Student: How does a small protein hold onto a helical surface where greasy side chains, which favor burial, sit among polar ones that need partners? The target is an anti-sigma factor antagonist from Nostocales: MQAVVDYPKITVISPQGCLNATNALEFETNLTKALAKDGISILLVDLESVESIDSVGLMALVSALKLAQKLGKRFSLCSVSPSLKIIFELTQLDRVFEICERKPVFEAACLSMEEATTMAYA

The starting minibinder has 65 residues: PSVEELIEYAERELRRDPREAFMVLIDYLLNTEGEGDGEEDRRIVARALADFLDEYLEGRREAAQ

The two are predicted to dock like this:
């Protein structure tokens, strides 16, 4: 369920545990549904509670990124643990995804970008 | 299968089934991290994955034109 606050047009999804074949289909479906919503422009995936991820879980993220690009929406990850960071580095997906250190910093940066863009064009 | 054969397979599948193309390369990189064929083979597969992802993600823009 999307947060009640509509100002930033950001949706956050926070998966938990192991992202693998057992739950990756549901995870991918949740990402797809969030991206398809008309009111959002940014999807943030908070990985703080994710303990592990395999190729099936990684492909859910790649598929979401492709859909976000197709829809012209921003897709970002945050709170990537050291163990997951190794996985992203091994697959070079750390170069593909936008990765933010912490969710609150990312949300603040998104608001600043909107303000900066408006001012820069003024 | 050799890394060359794996990459050729993924390249053929990239247009037909990009999910399959990426999964076979990612599985290789994740499953060989402690038992890999060698550091060079892993670099080759990782480079191919990155190249195919760049093509796949940017191809959407070209198709839209």
């Amino acid at each position: 369920m999307q947060a009640v606050v509509d100002y930033p047009k950001i949706t956050v999804i926070s998966p938990q545990g192991c992202l693998n074949a057992t739950n990756a289909l549901e995870f991918e479906t949740n990402l797809t549904k969030a991206l398809a919503k008309d009111g959002i422009s940014i999807l943030l995936v908070d990985l703080e509670s994710v303990e592990s991820i395999d190729s099936v879980g990684l492909m859910a993220l790649v598929s979401a990124l492709k859909l976000a690009q197709k829809l012209g929406k921003r897709f970002s990850l945050c709170s990537v643990s050291p163990s997951l960071k190794i996985i992203f580095e091994l697959t070079q997906l750390d170069r593909v995804f936008e990765i933010c250190e912490r969710k609150p910093v990312f949300e603040a940066a998104c608001l600043s970008m909107e303000e900066a863009t408006t001012m820069a064009y003024a | 299968p050799s890394v060359e054969e794996l990459i050729e397979y993924a390249e053929r599948e990239l247009r037909r089934d990009p999910r399959e193309a990426f999964m076979v390369l990612i599985d290789y990189l994740l499953n060989t991290e402690g038992e890999g064929d060698g550091e060079e083979d892993r670099r080759i597969v990782a480079r191919a994955l990155a190249d195919f992802l760049d093509e796949y993600l940017e191809g959407r823009r070209e198709a839209a034109q």

Tutor: We can examine each mutant against the running best. All structures and binding effects here are computed, and none is measured. The starting design has no dependable placement on the target, so its residues have no known partners.

Student: Take methionine 23 to leucine and isoleucine 26 to glutamate in binder helix 2, with alanine 46 to proline in helix 3. Which binds more tightly, mutant or running best?

Tutor: The running best, by prediction. The mutant is also unplaced. Proline can disrupt a helix, but the three effects cannot be separated.

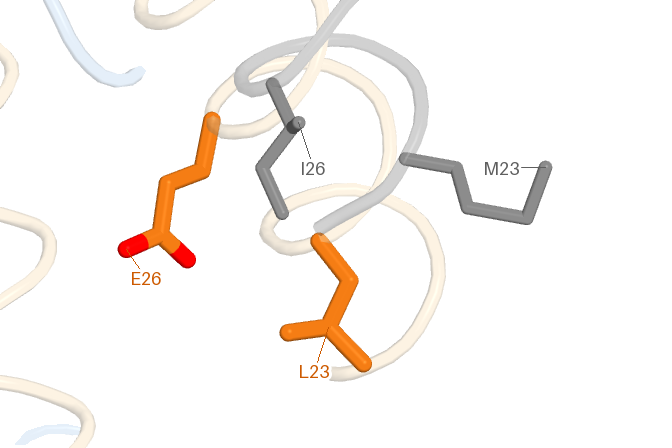
Isoleucine 26 to glutamate and methionine 23 to leucine, overlaid with old side chains gray and new ones orange; target residues, blue in close-ups, are too distant to appear. Throughout, dashed lines are the polar contacts of just the one model drawn; some don't hold up in repeat predictions, and the text doesn't count them.

Student: Would arginine 42 to tryptophan, leucine 53 to valine and leucine 57 to asparagine, all in helix 3, strengthen the grip?

Tutor: No, the predicted grip weakens, and placement stays uncertain. Valine and asparagine both suit helices less well than leucine, which may contribute.

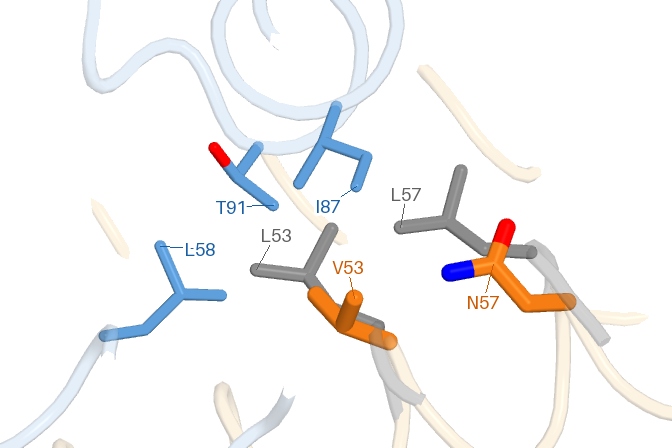
Leucine 57 to asparagine and leucine 53 to valine, overlaid near target Leu58, Ile87 and Thr91.

Student: What is the verdict on arginine 19 to phenylalanine in helix 2, glutamate 33 to isoleucine in the loop, and leucine 49 to asparagine in helix 3?

Tutor: About the same predicted binding, so none is kept. Contacts do emerge: Phe19 lies against target Met59, Val62, Ser63 and Lys66, Ile33 meets target Leu90, and Asn49 hydrogen-bonds to the backbone of target Thr91. Plausible contacts alone don't guarantee a gain.

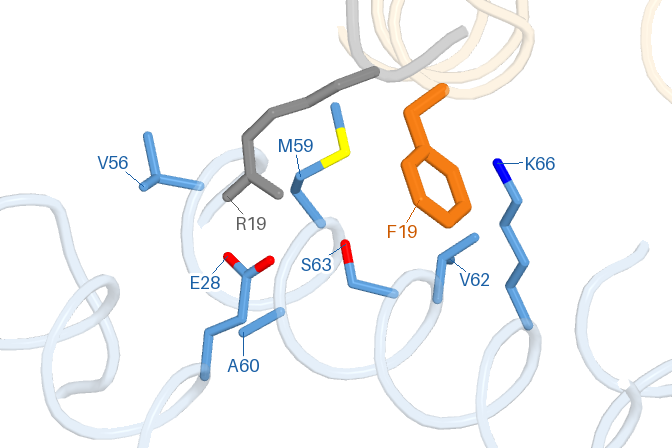
Arginine 19 to phenylalanine, with target Met59, Val62, Ser63 and Lys66.

Student: Do leucine 29 to tyrosine in helix 2, alanine 46 to glycine and leucine 53 to histidine help or harm?

Tutor: They harm predicted binding. No reliable arrangement appears, though glycine's flexibility might loosen helix 3.

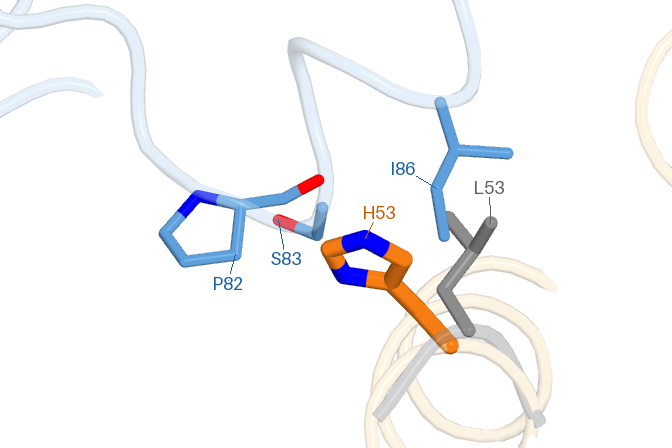
Leucine 53 to histidine, overlaid near target Pro82, Ser83 and Ile86.

Student: Do arginine 42 to phenylalanine, arginine 47 to leucine and leucine 49 to arginine reduce the hold?

Tutor: Yes, the computed hold is reduced. This reshuffles charge and grease along helix 3, with no trustworthy contacts to explain the loss.

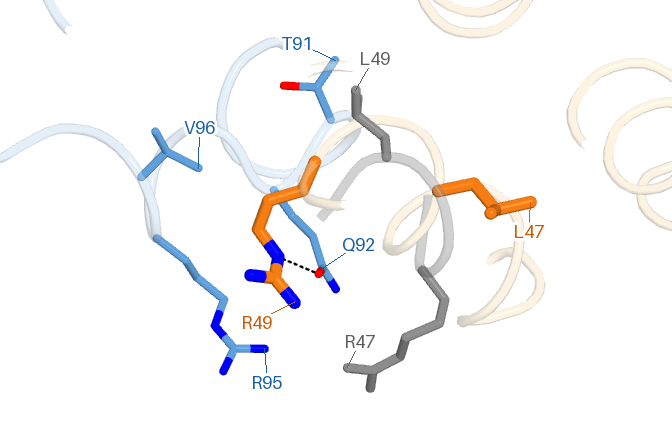
Leucine 49 to arginine and arginine 47 to leucine, with target Thr91, Gln92, Arg95 and Val96.

Student: Compare arginine 19 to tyrosine, isoleucine 26 to proline and arginine 42 to glutamine with the running best. Which binds more tightly?

Tutor: The running best is expected to. The mutant finds no definite position, and a proline within helix 2 is one suspect.

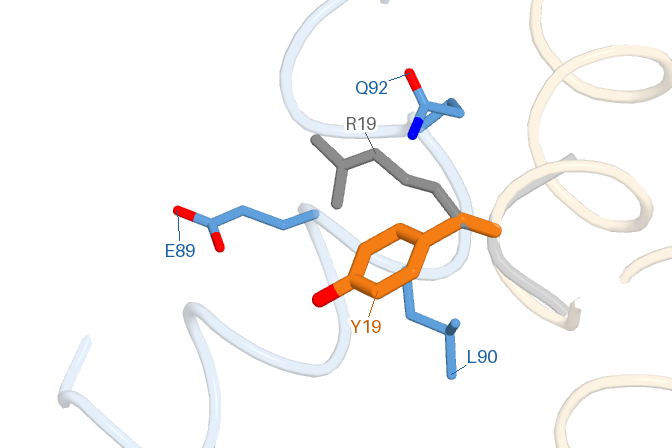
Arginine 19 to tyrosine, overlaid near target Glu89, Leu90 and Gln92.

Student: Would isoleucine 26 to valine, glutamate 33 to aspartate and alanine 46 to methionine strengthen the grip?

Tutor: No, the modelled grip weakens. Two side chains shorten and one grows, but the docking is too uncertain to say which matters.

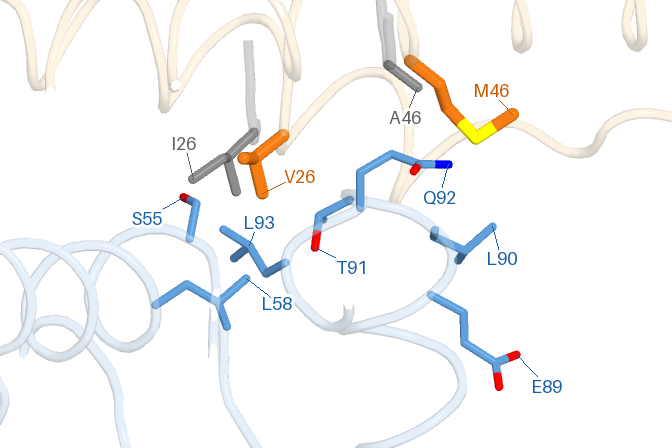
Isoleucine 26 to valine and alanine 46 to methionine, with target Ser55, Leu58, Thr91 and Leu93.

Student: Leucine 53 to glutamine alone: tighter, looser or the same?

Tutor: Looser, by prediction, and still unplaced. Since this substitution stands alone, it suggests that position 53 prefers a hydrophobic side chain, whether for folding or for binding.

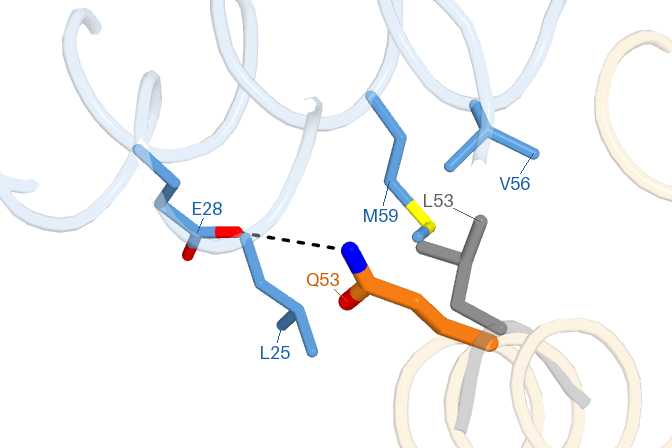
Leucine 53 to glutamine, overlaid near target Leu25, Glu28, Val56 and Met59.

Student: Does isoleucine 26 to methionine help or harm?

Tutor: It helps predicted binding greatly, and this mutant becomes the running best. The binder now takes a definite position, with Met26 nestled among target Ser55, Leu58, Met59, Thr91 and Leu93. Methionine is long, flexible and unbranched, so it probably reaches into this largely hydrophobic hollow as isoleucine cannot.

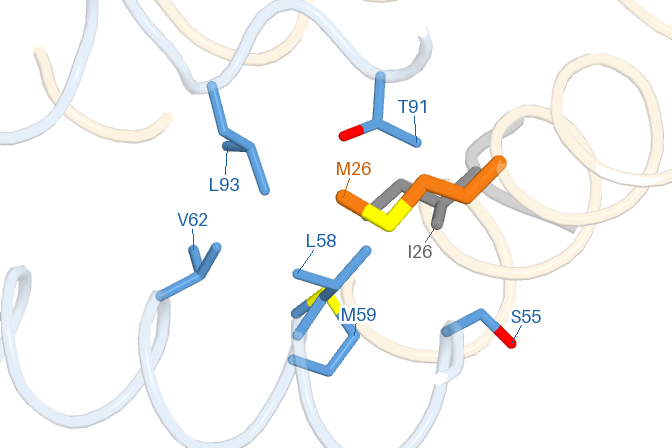
Isoleucine 26 to methionine, with target Ser55, Leu58, Met59, Thr91 and Leu93.

Student: Binder Ala50, in helix 3, rests against target Gln92. Does alanine 50 to serine reduce the hold?

Tutor: No, the predicted hold is essentially unaffected, and alanine stays. Ser50 also touches Gln92, so either small residue seems to fit. Binder Arg60 loses its contacts with target Gln69 and the Val96 backbone, apparently at little cost.

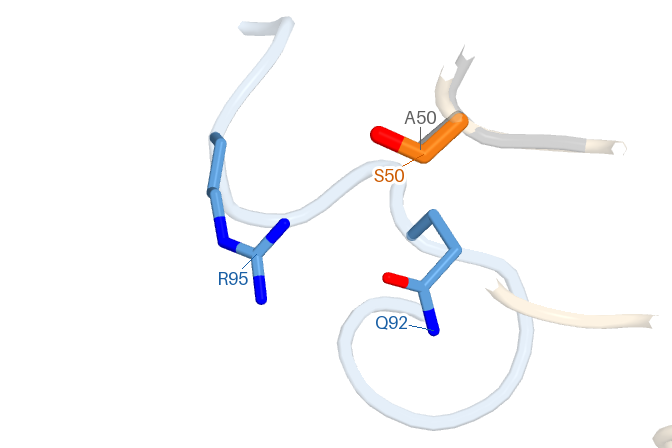
Alanine 50 to serine, with target Gln92 and Arg95.

Student: In helix 2, Phe22 touches target Met59 and Asp27 hydrogen-bonds to target Ser55, while binder Ala46 meets target Gln92. With phenylalanine 22 to methionine, aspartate 27 to serine and alanine 46 to glutamine, which design binds more tightly?

Tutor: The running best, by a wide predicted margin. The mutant docks differently: Met22 moves to target Leu90 and Thr91, Gln46 to target Met59, and Ser27 has no lasting partner. Losing the ring or crowding position 46 might upset the original fit.

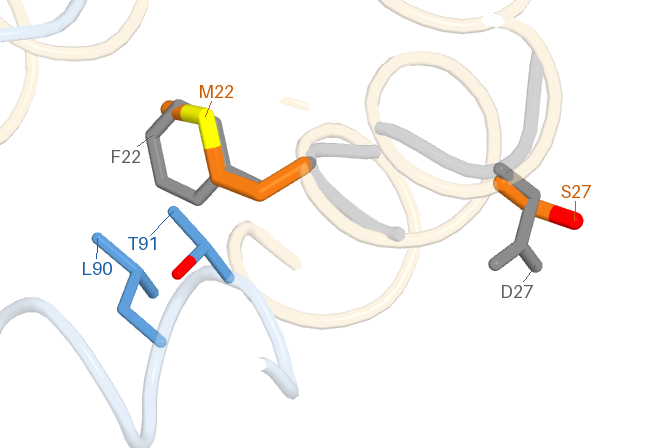
Phenylalanine 22 to methionine and aspartate 27 to serine, overlaid near target Leu90 and Thr91.

Student: Binder Arg19 forms a salt bridge with target Glu28, touches Met59 and hydrogen-bonds to Ser63. Binder Met23 covers target Ser55, Val56 and Met59, and binder Glu33 has no regular partner. Would arginine 19 to lysine, methionine 23 to isoleucine and glutamate 33 to alanine strengthen the grip?

Tutor: Yes, predicted binding strengthens, and all three enter the running best. Lys19 retains the Glu28 and Met59 contacts but not the Ser63 bond, and Ile23 covers the same three residues. Ala33 gains target Leu90. Binder Leu57 gains target Val96, while binder Arg60 leaves Gln69. Removing a charge beside greasy Leu90 may help, but no substitution can be credited alone.

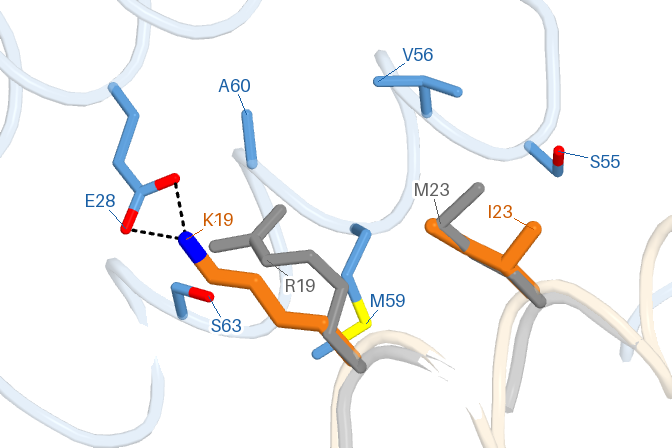
Arginine 19 to lysine and methionine 23 to isoleucine, with target Glu28, Ser55, Val56 and Met59.

Student: Binder Leu30, in helix 2, contacts target Leu90 and Thr91. Binder Leu49 contacts target Thr91 and Gln92, and Leu53 meets target Leu93. What is the verdict on leucine 30 to alanine, leucine 49 to tyrosine and leucine 53 to isoleucine?

Tutor: Looser, as modelled. Ala30 only grazes its partners, and Ile53 leaves Leu93 to brush target Val62 and Arg95. Tyr49 keeps both neighbors and hydrogen-bonds to the Thr91 backbone. Other polar links form, including a salt bridge from binder Asp54 to Arg95, while binder Asp27 loses its bond to Ser55. The new links seem not to repay the lost packing.

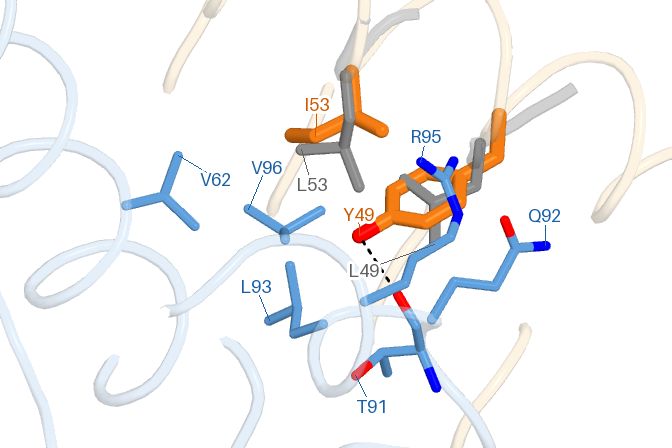
Leucine 49 to tyrosine and leucine 53 to isoleucine, with target Val62, Thr91, Gln92, Leu93 and Arg95.

Student: Binder Ala50 touches target Gln92, Leu53 touches target Leu93, and the loop's Arg60 now has no consistent partner. Do alanine 50 to valine, leucine 53 to valine and arginine 60 to glutamine help or harm?

Tutor: They harm predicted binding severely. Val50 stays on Gln92, Val53 shifts to target Val96, and Gln60 remains unengaged. Binder Leu29 gains target Thr91, but Met26 loses it, Ile23 loses Met59, and Leu49 loses Gln92. Two valines, branching close to the backbone, may change how helix 3 sits and disturb the whole interface.

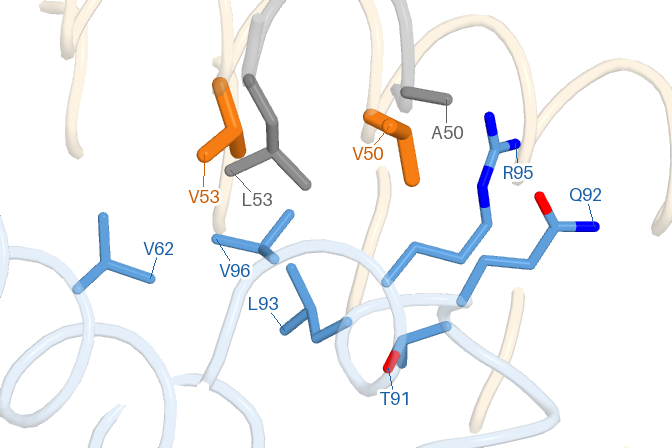
Leucine 53 to valine and alanine 50 to valine, with target Gln92, Leu93 and Val96.

Student: Binder Lys19 engages target Glu28 and Met59. In helix 3, Tyr56 lies against target Val62 and Lys66, with a backbone hydrogen bond to the latter, and Leu57 against target Leu65, Lys66 and Val96. Do lysine 19 to histidine, tyrosine 56 to glutamate and leucine 57 to serine reduce the hold?

Tutor: Yes, the computed hold falls sharply. His19 keeps Met59 but loses the salt bridge. Glu56 forms one with Lys66, and Ser57 hydrogen-bonds to that lysine, yet their contacts with Val62, Leu65 and Val96 vanish. Polar pairing probably cannot replace that hydrophobic cover.

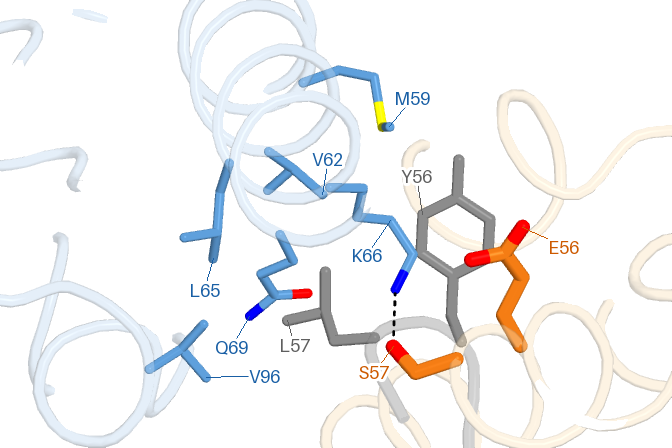
Leucine 57 to serine and tyrosine 56 to glutamate, with target Val62, Leu65, Lys66 and Val96.

Student: Binder Asp27 hydrogen-bonds to target Ser55. With aspartate 27 to serine alone, which design binds more tightly?

Tutor: Neither; they look equivalent in prediction, so aspartate stays. Ser27 makes a hydrogen bond to Ser55 too, suggesting that the charge is dispensable. This hints that the earlier loss involving Ser27 owed more to its companions at 22 and 46, although the background differed.

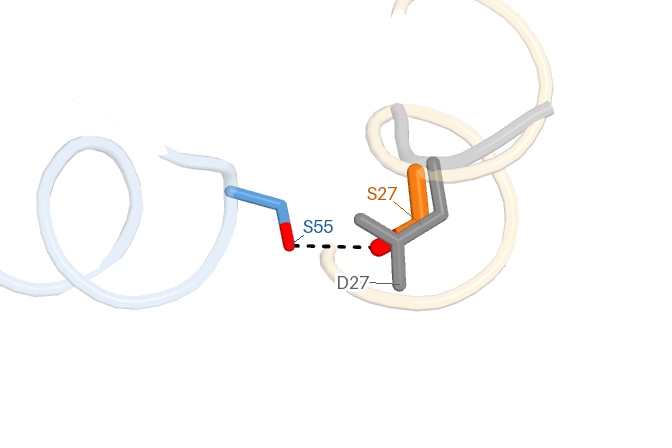
Aspartate 27 to serine, with target Ser55.

Student: Which design is best overall?

Tutor: The one carrying Lys19, Ile23, Met26 and Ala33, predicted to bind far better than the start, through a confidently modelled interface: PSVEELIEYAERELRRDPKEAFIVLMDYLLNTAGEGDGEEDRRIVARALADFLDEYLEGRREAAQ

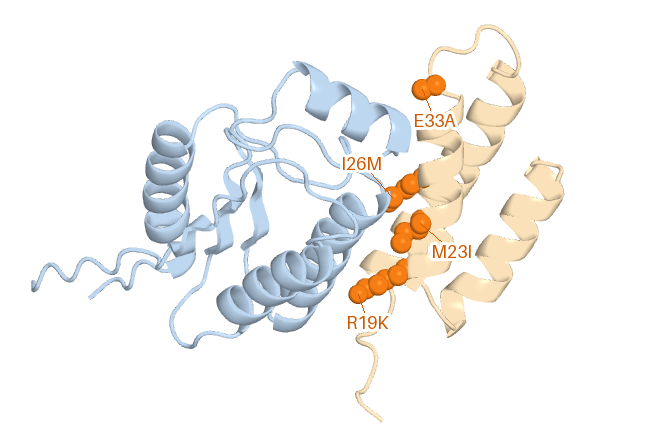
The final complex, with the target pale blue, the binder pale orange and side chains differing from the start as orange spheres.

Student: What does this target want from a binder?

Tutor: The predictions favor hydrophobic cover from two helices. The clearest preference is methionine at binder position 26, reaching target Leu58, Thr91 and Leu93. Around it, Phe22 and Ile23 cover target Met59, and Leu30 and Ala33 cover target Leu90. Helix 3 supplies Leu49 by target Thr91, Leu53 on Leu93, and bulky Tyr56 and Leu57 over target Val62, Leu65 and Val96.

They also favor small residues at 46 and 50 beside target Gln92, a positive charge at 19 facing target Glu28, and a hydrogen-bonding group at 27 for target Ser55. They discourage prolines within helices, replacing Leu53, and trading hydrophobic packing for polar links, though most of that evidence comes from combined substitutions.